# Nanobody variants against a DUF4252 domain-containing protein

A proline in a loop, close to a set of methionine-rich strands, marks this site on the DUF4252 domain-containing protein from Flavobacteriaceae. Variants of a nanobody (VHH) were ranked against it in steps, each made from the running best and compared with it. The structures and binding effects are plausible, but all were computed and none was measured.

Target sequence: MKKTLIALCMLFVAALNVQAQEVKAAEETEADKQKRAMELMSIKIDMTVDKELFMEVTPNTYVSEEPKAVIMAMIVPETYENAKDKLESNLPPEFKVADKGEKMMNGVNVVYLKGTSEAQGVTINSTVYCLKRDADTCIMFMGMSEVGAPQNYVDAINASANSVIKKQ

Starting nanobody: EVQLVESGGGLVQPGGSLTLSCAASGFSFFFYGMAWYRQAPGKKRELVAGVSPNNRTVYMDSVKGRFTISRDNAKNSVYLQMNSLRAEDTAVYYCAADSIFSMRVHYWGQGTLVTVSS

Modelled complex:
Amino acid sequence: MKKTLIALCMLFVAALNVQAQEVKAAEETEADKQKRAMELMSIKIDMTVDKELFMEVTPNTYVSEEPKAVIMAMIVPETYENAKDKLESNLPPEFKVADKGEKMMNGVNVVYLKGTSEAQGVTINSTVYCLKRDADTCIMFMGMSEVGAPQNYVDAINASANSVIKKQ
Amino acid sequence: EVQLVESGGGLVQPGGSLTLSCAASGFSFFFYGMAWYRQAPGKKRELVAGVSPNNRTVYMDSVKGRFTISRDNAKNSVYLQMNSLRAEDTAVYYCAADSIFSMRVHYWGQGTLVTVSS
């Protein structure tokens, strides 16, 4: 184990899945649950990322170690309205909200959340966007970087966000 | 109120299997990496396996290939499938929630005991 590797990055950059549906829960095995979760998480999200600055560590997730930065997208099994409610009401206590709301971006409604948190002595800027994918799912984008990261990293994160936020 | 409730611990023979489960409530599950830690008597608590909100996993070297962590974001649940168990796997296993924003564990479960013995 690399003792100097940031725990946040390690938790973000590894993958295995479990998913269950109530109708099938009584008959499903652990393997069946894992297969369904993997199917949802295996869907590649069309996203432009500057590969000079960020390294792909698994599908839909890119990291930089210096500066500390993360670009991540995922499909969330929530309706847009439920995701909006959860994004606005159940935030981690260490997250200091700077701005939140709903707005139109690239012709698409998004819920957004911007703020800061402290991680291992470093202040992290985070921007979260959520947009409807279909009736039952959303795409969530997360861009994170240490405060003081060079502007090209900040710009790259924003460009990646814009590449995800589009009509589905 | 935040709760992490582990279950599935018990006594098992070497080479056996167990599945640990952790039911989470009271927080926005998709903002948290979930993990299993363990603590043997007289030792420090150590990370066993972790899984990110987008299903990325990490494992300590001694459990790779034997243990599988998974999460069900719809049920707010985390699982640890433990196969080919060895005596050194004996420990109290804790479910933990680690905010993606801070890289530190914010919530711990009460623990479930796993004993691997003949």
């Amino acid at each position: 184990m690399k003792k100097t590797l940031i725990a946040l990055c390690m938790l973000f950059v590894a993958a295995l899945n479990v998913q269950a549906q109530e109708v099938k829960a009584a008959e499903e095995t652990e393997a069946d649950k894992q297969k369904r979760a993997m199917e949802l998480m295996s869907i590649k999200i069309d996203m432009t990322v500057d590969k000079e600055l960020f390294m792909e560590v698994t599908p839909n997730t890119y990291v930089s170690e210096e500066p500390k930065a993360v670009i991540m997208a995922m499909i969330v099994p929530e309706t847009y309205e439920n995701a909006k409610d959860k994004l606005e009401s159940n935030l981690p206590p260490e997250f200091k909200v700077a701005d939140k709301g709903e707005k139109m971006m690239n012709g698409v409604n998004v819920v957004y959340l911007k703020g800061t948190s402290e991680a291992q002595g470093v202040t992290i800027n985070s921007t979260v966007y959520c947009l409807k994918r279909d009736a039952d799912t959303c795409i969530m984008f997360m861009g994170m970087s240490e405060v003081g990261a060079p502007q090209n990293y900040v710009d790259a994160i924003n460009a990646s966000a814009n590449s995800v936020i589009k009509k589905q | 109120e935040v709760q992490l409730v582990e279950s599935g611990g018990g006594l098992v023979q070497p080479g056996g299997s167990l599945t640990l489960s952790c039911a989470a409530s009271g927080f926005s599950f998709f903002f948290y990496g979930m993990a299993w830690y363990r603590q043997a008597p007289g030792k420090k608590r150590e990370l066993v396996a972790g899984v990110s909100p987008n299903n990325r996993t990490v494992y300590m070297d001694s459990v790779k290939g034997r243990f599988t962590i998974s999460r069900d974001n719809a049920k707010n649940s985390v699982y640890l499938q433990m196969n080919s168990l060895r005596a050194e796997d004996t420990a109290v296993y804790y479910c933990a929630a680690d905010s993606i924003f801070s890289m530190r564990v914010h919530y711990w479960g009460q623990g479930t005991l796993v004993t691997v013995s003949s």

Residues are numbered sequentially along each chain, not by an antibody scheme.

## Step 1. Y32F

Binder Y32, in CDR1, rested against target P92, and Y32F removed its hydroxyl. In the predictions, the change appeared to impair binding, so the starting design remained the running best.

The variant could not be placed reliably on the target. The hydroxyl may have supported the shape of the binder's loops, but no contact showed this.

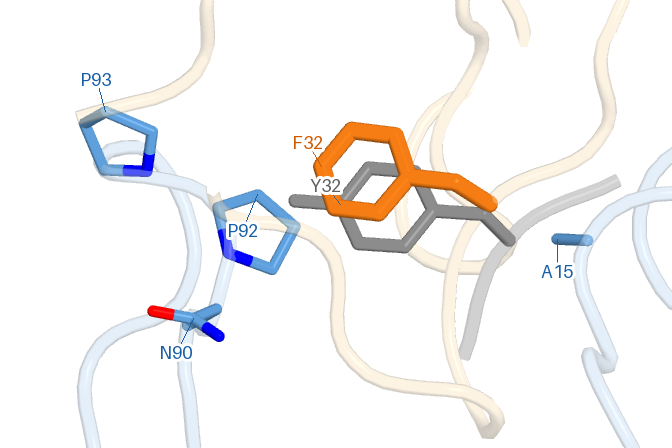
Y32F near target N90, P92 and P93, with the old side chain in gray, the new one in orange and target residues in blue. Dashes in these pictures mark polar contacts in a single prediction; a bond that most other predictions lack is treated as absent in the text.

## Step 2. V58E

V58E put a negative charge in CDR2, where the valine had grazed target L11. With it in place, predicted binding was stronger than for the running best, and the change was carried forward.

Binder E58 found no lasting partner. Elsewhere, binder D72 gained a salt bridge with target R36, and binder H106 met target P93. Glutamate may have suited a largely exposed position better, with an indirect effect on the interface.

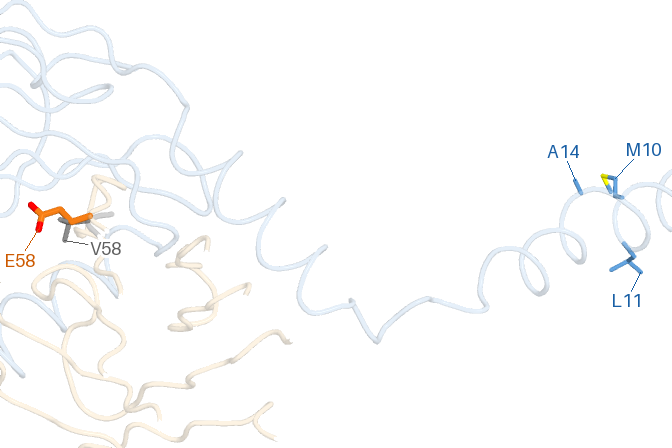
V58E with target M10, L11 and A14.

## Step 3. D98I

Binder D98, in CDR3, had no stable contact with the target and was changed to isoleucine. As a result, predicted affinity was gained, and D98I joined the running best.

The isoleucine only brushed target F12. Binder N54 and F101 gained contacts with target M74 and M144, respectively, and a salt bridge from binder K75 to target E30 appeared as the one from binder D72 vanished. Replacing the aspartate may have let CDR3 settle differently.

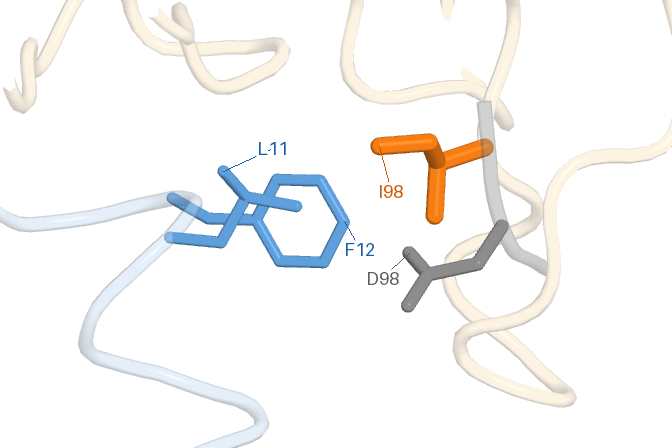
D98I with target L11 and F12.

## Step 4. G50R

G50R placed a long, positive side chain in CDR2, where the glycine had no regular target partner. The prediction was that, should it be adopted, the target would be held about equally tightly. It was not kept.

The arginine only just reached target L11, which suggested that the position had room but little to bind.

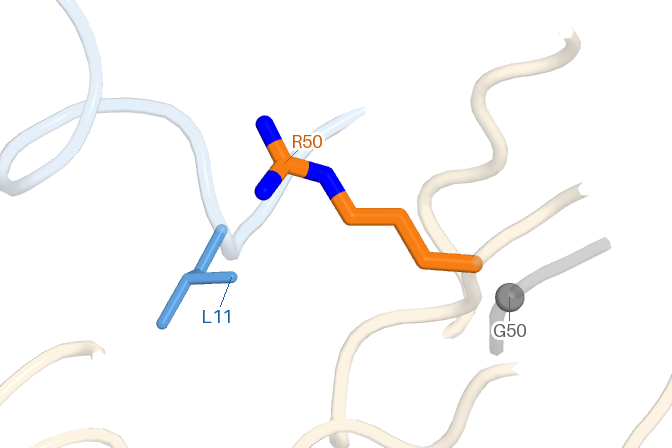
G50R beside target L11.

## Step 5. F101L and M103F

Two CDR3 residues changed together. Binder F101 had lain against target P92, F95, S126 and M144, with a backbone hydrogen bond to S117, while binder M103 had touched target L8 and F12. The predicted effect on binding, judged against the running best, was a large reduction, and both changes were dropped.

The leucine kept target P92, F95 and the hydrogen bond but lost S126 and M144. Binder F103 met target L11 and A119, and the nanobody shifted. Poorer filling around position 101 was a plausible cause, though this step alone could not divide the blame.

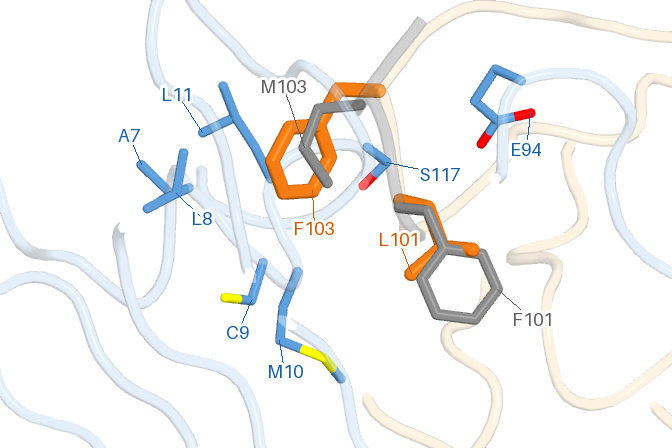
F101L and M103F with target L8, L11, E94 and S117.

## Step 6. F27K

Binder F27, in CDR1, made only glancing contact with target N90. Changing it to lysine left modelled binding essentially unchanged, and the running best stood.

The lysine leaned on target N90 and hydrogen-bonded to the backbone of target L91. As the pose moved, binder F30 traded target M140 for P77, and binder S28 exchanged one hydrogen bond for another. The gains and losses may have cancelled.

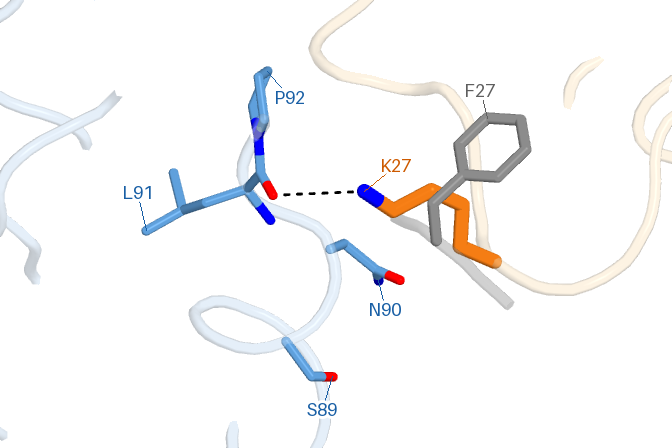
F27K with target S89, N90, L91 and P92.

## Step 7. F27N and N54M

F27N replaced the ring that skimmed target N90, and N54M replaced a CDR2 asparagine lying against target M74. Together they appeared to impair computed binding, and neither was retained.

Binder N27 hydrogen-bonded to target N90, and binder M54 touched target A73 and M74. However, the nanobody moved, parting binder P53 from target M74 and binder Y79 from target Q34. That movement may have cost more than the new contacts offered, but neither change was tested alone.

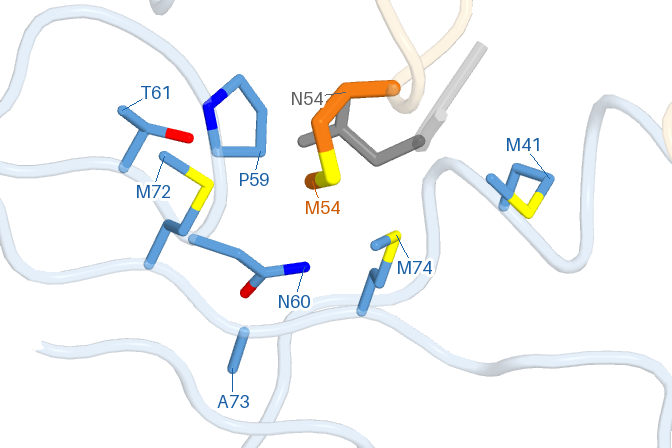
N54M with target T61, M72, A73 and M74.

## Step 8. S28L and S99Y

Two binder serines gave way to bulkier residues. S28, in CDR1, had hydrogen-bonded to the backbone of target K86 and N90, and S99, in CDR3, to target E94. With both changes in place, predicted binding was far weaker than for the running best, and the pair was discarded.

No dependable pose emerged. A leucine side chain cannot form hydrogen bonds, and tyrosine holds its hydroxyl much farther out than serine does, so either change could have broken a close polar contact.

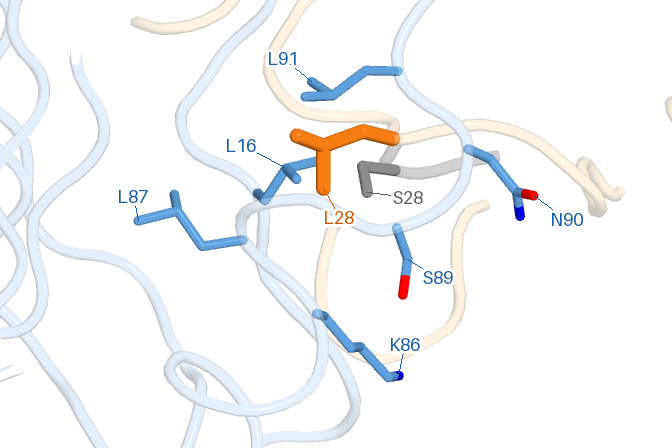
S28L with target K86, L87 and N90.

## Step 9. F101D

F101D put a short, charged side chain where the binder's ring had met target P92, F95, S126 and M144. As a result, much of the predicted affinity was lost, and the phenylalanine stayed.

The variant's position on the target was uncertain. Burying a carboxylate in mostly nonpolar surroundings is costly, and this probably added to the loss of the ring's packing.

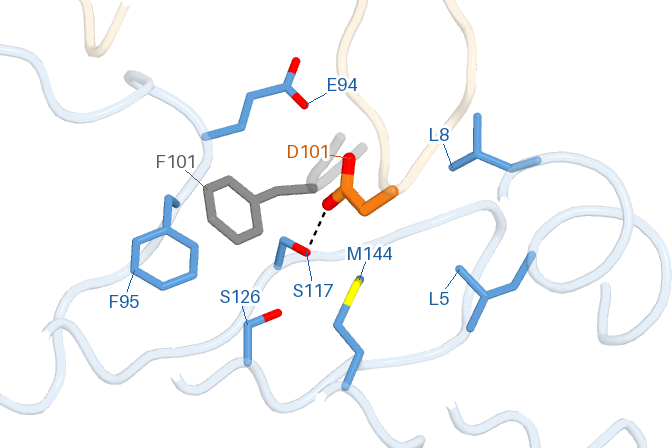
F101D with target E94, F95, S126 and M144.

## Step 10. F101L

Leucine again replaced the binder's ring beside target P92, F95, S126 and M144, this time as the only change. Should it be adopted, the target was expected to be held more weakly, so it was set aside.

In a shifted pose, the leucine kept target P92, F95 and the backbone bond to S117, and reached M142 in place of S126 and M144. Hydrophobicity alone apparently could not substitute for the ring's shape. The larger drop in step 5 suggested that M103F had done further harm there.

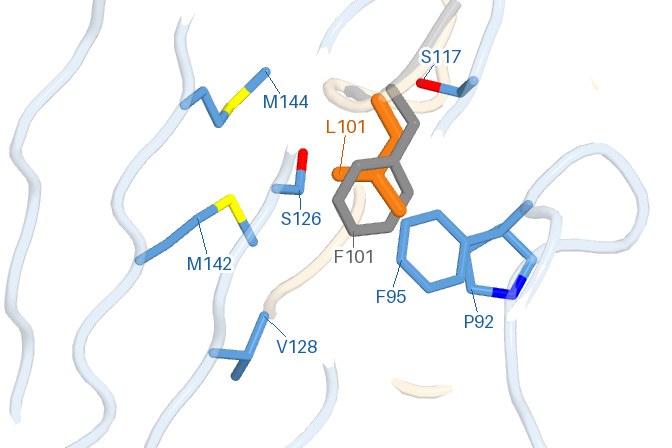
F101L with target P92, F95, S126, M142 and M144.

## Step 11. N55F

Binder N55, in CDR2, sat against target M38, and N55F made it large and aromatic. Judged against the running best, the computed effect on binding was a reduction, and the change was not taken up.

The ring touched target A37, M38 and M41, but the binder lost contacts from R56 to target F12 and from Y79 to target Q34, along with its salt bridge to target E30. Bulk against this target helix may have disturbed the surrounding fit.

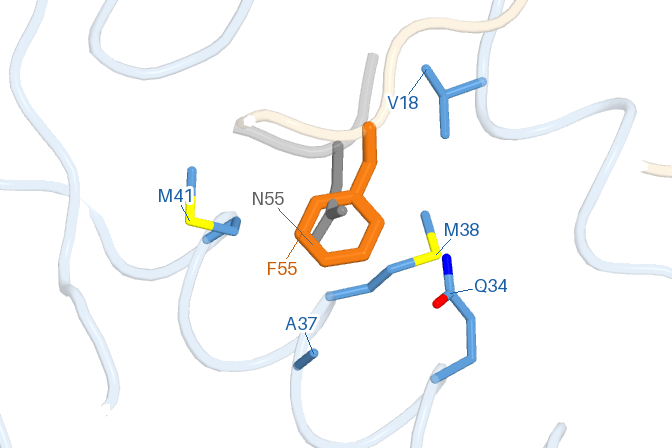
N55F with target Q34, A37, M38 and M41.

## Step 12. F27V and I98E

Binder F27 and I98 made only faint contacts, with target N90 and F12 respectively. Changing them to valine and glutamate strengthened predicted binding, and both changes entered the running best.

The valine still just reached target N90, and the glutamate had no persistent partner. Binder N83 gained a contact with target K24, while others, including the salt bridge to target E30, were lost. These contacts did not explain the gain. The return of an acid at position 98 did cast doubt on charge removal as the reason for step 3.

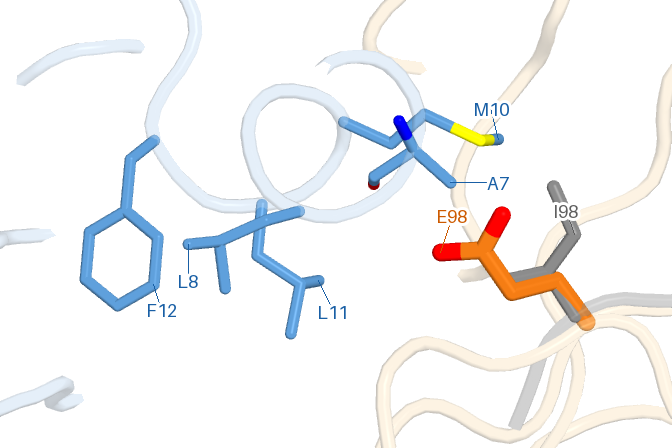
I98E with target L8, L11 and F12.

## Step 13. N55G

Binder N55 now lay against target M41, and N55G removed its side chain. The change appeared to improve modelled binding and was carried forward.

The glycine hardly touched target M41, but the nanobody repositioned. Binder R71, D72 and I100 gained contacts with target M41, A37 and M144, respectively. Together with N55F, this suggested that less bulk, or glycine's backbone freedom, allowed a closer fit.

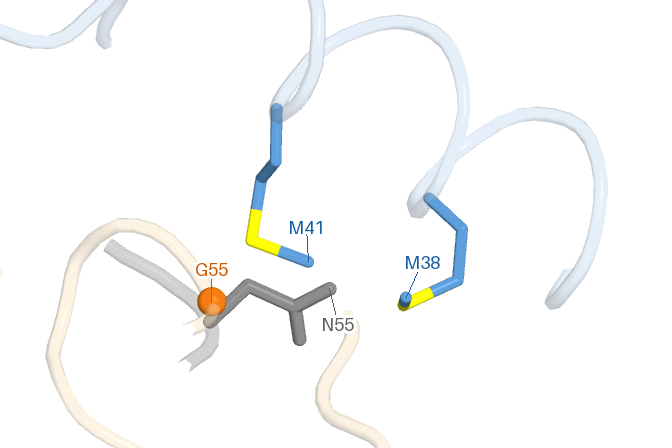
N55G with target M38 and M41.

## Step 14. V27F

V27F restored the binder's original ring where valine had grazed target N90. With it in place, predicted binding was about the same as for the running best, which kept its valine.

The ring touched target N90 just as lightly. Binder S28 gained a hydrogen bond to that residue, and binder D72 left target A37. The tie pointed to I98E as the likelier source of the gain in step 12, although the design had since acquired N55G.

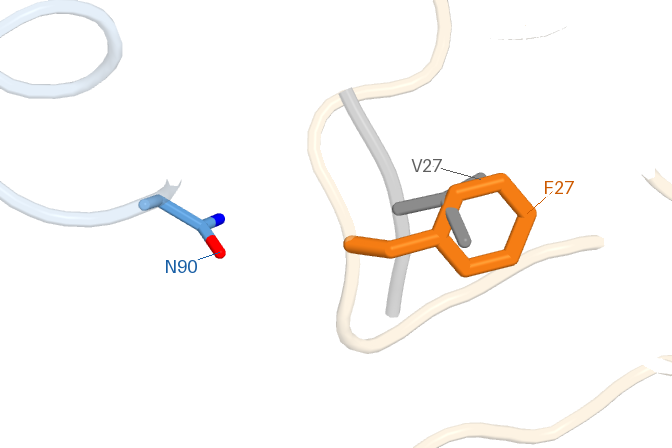
V27F beside target N90.

## Step 15. F101N

F101N exchanged the binder's ring, still against target P92, F95, S126 and M144, for a small, neutral amide. As a result, predicted affinity fell steeply, and the change was rejected.

No trustworthy placement was found. Since asparagine fared much as aspartate had, the lost nonpolar surface probably mattered even without a charge.

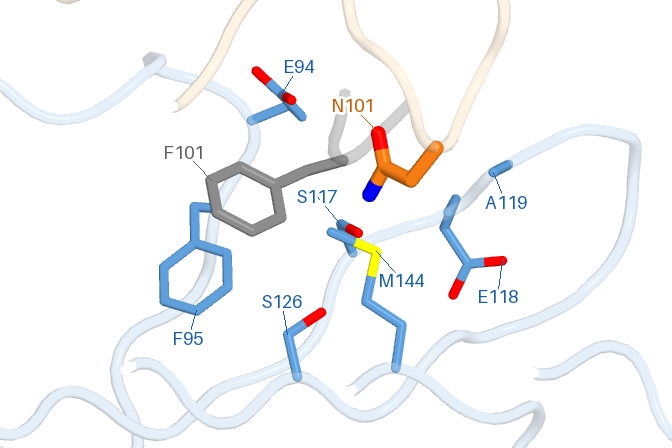
F101N laid onto the earlier design's pose, with target F95, S117, S126 and M144.

## Step 16. F101W

F101W enlarged the binder's ring in its seat among target P92, F95, S126 and M144. Were it adopted, the target was predicted to be held far more weakly, so the running best stayed as it was.

The tryptophan touched target P92, F95, S117 and S126 and hydrogen-bonded to S126, but lost M144 and the backbone bond to S117. The pose shifted, and binder I100 also left target M144. The double ring was probably too large to sit as phenylalanine had.

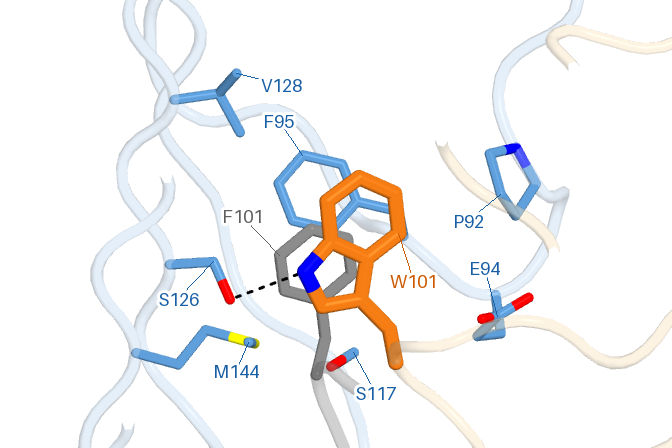
F101W with target P92, F95, S117, S126 and M144.

## The overall best design

The design from step 13 ranked highest, with predicted binding far better than that of the start. It differed from the start by F27V, N55G, V58E and D98E.

Final nanobody: EVQLVESGGGLVQPGGSLTLSCAASGVSFFFYGMAWYRQAPGKKRELVAGVSPNGRTEYMDSVKGRFTISRDNAKNSVYLQMNSLRAEDTAVYYCAAESIFSMRVHYWGQGTLVTVSS

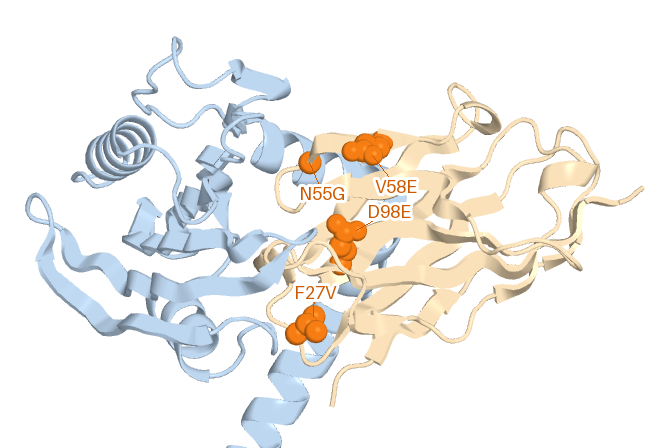
The whole final complex, with the target in pale blue, the binder in pale orange and the side chains that differ from the start as orange spheres.

## What this target wants from a binder

The predictions favored a hydrophobic core built around phenylalanine at binder position 101, against target P92, F95, S126 and M144. Smaller, larger, polar and charged replacements all ranked lower. Binder F30, F31 and I100, which were never varied, extended this core across target M74, L87, M140 and M142. At binder position 32, beside target P92, tyrosine was preferred to phenylalanine.

Around the core, the predictions favored keeping small hydrogen-bonding residues: binder S28 for the backbone of target N90, binder S99 for target E94, and binder N54 for target T61. These were changed only in pairs of changes, so their individual importance remained uncertain.

Glycine was favored at binder position 55 and glutamate at 58 and probably 98, although these made little or no direct contact. Positions 27 and 50 were tolerant. The changes to avoid were replacing F101, adding bulk at 55 and enlarging both serines, and extra contacts at a changed residue were no guarantee of better predicted binding.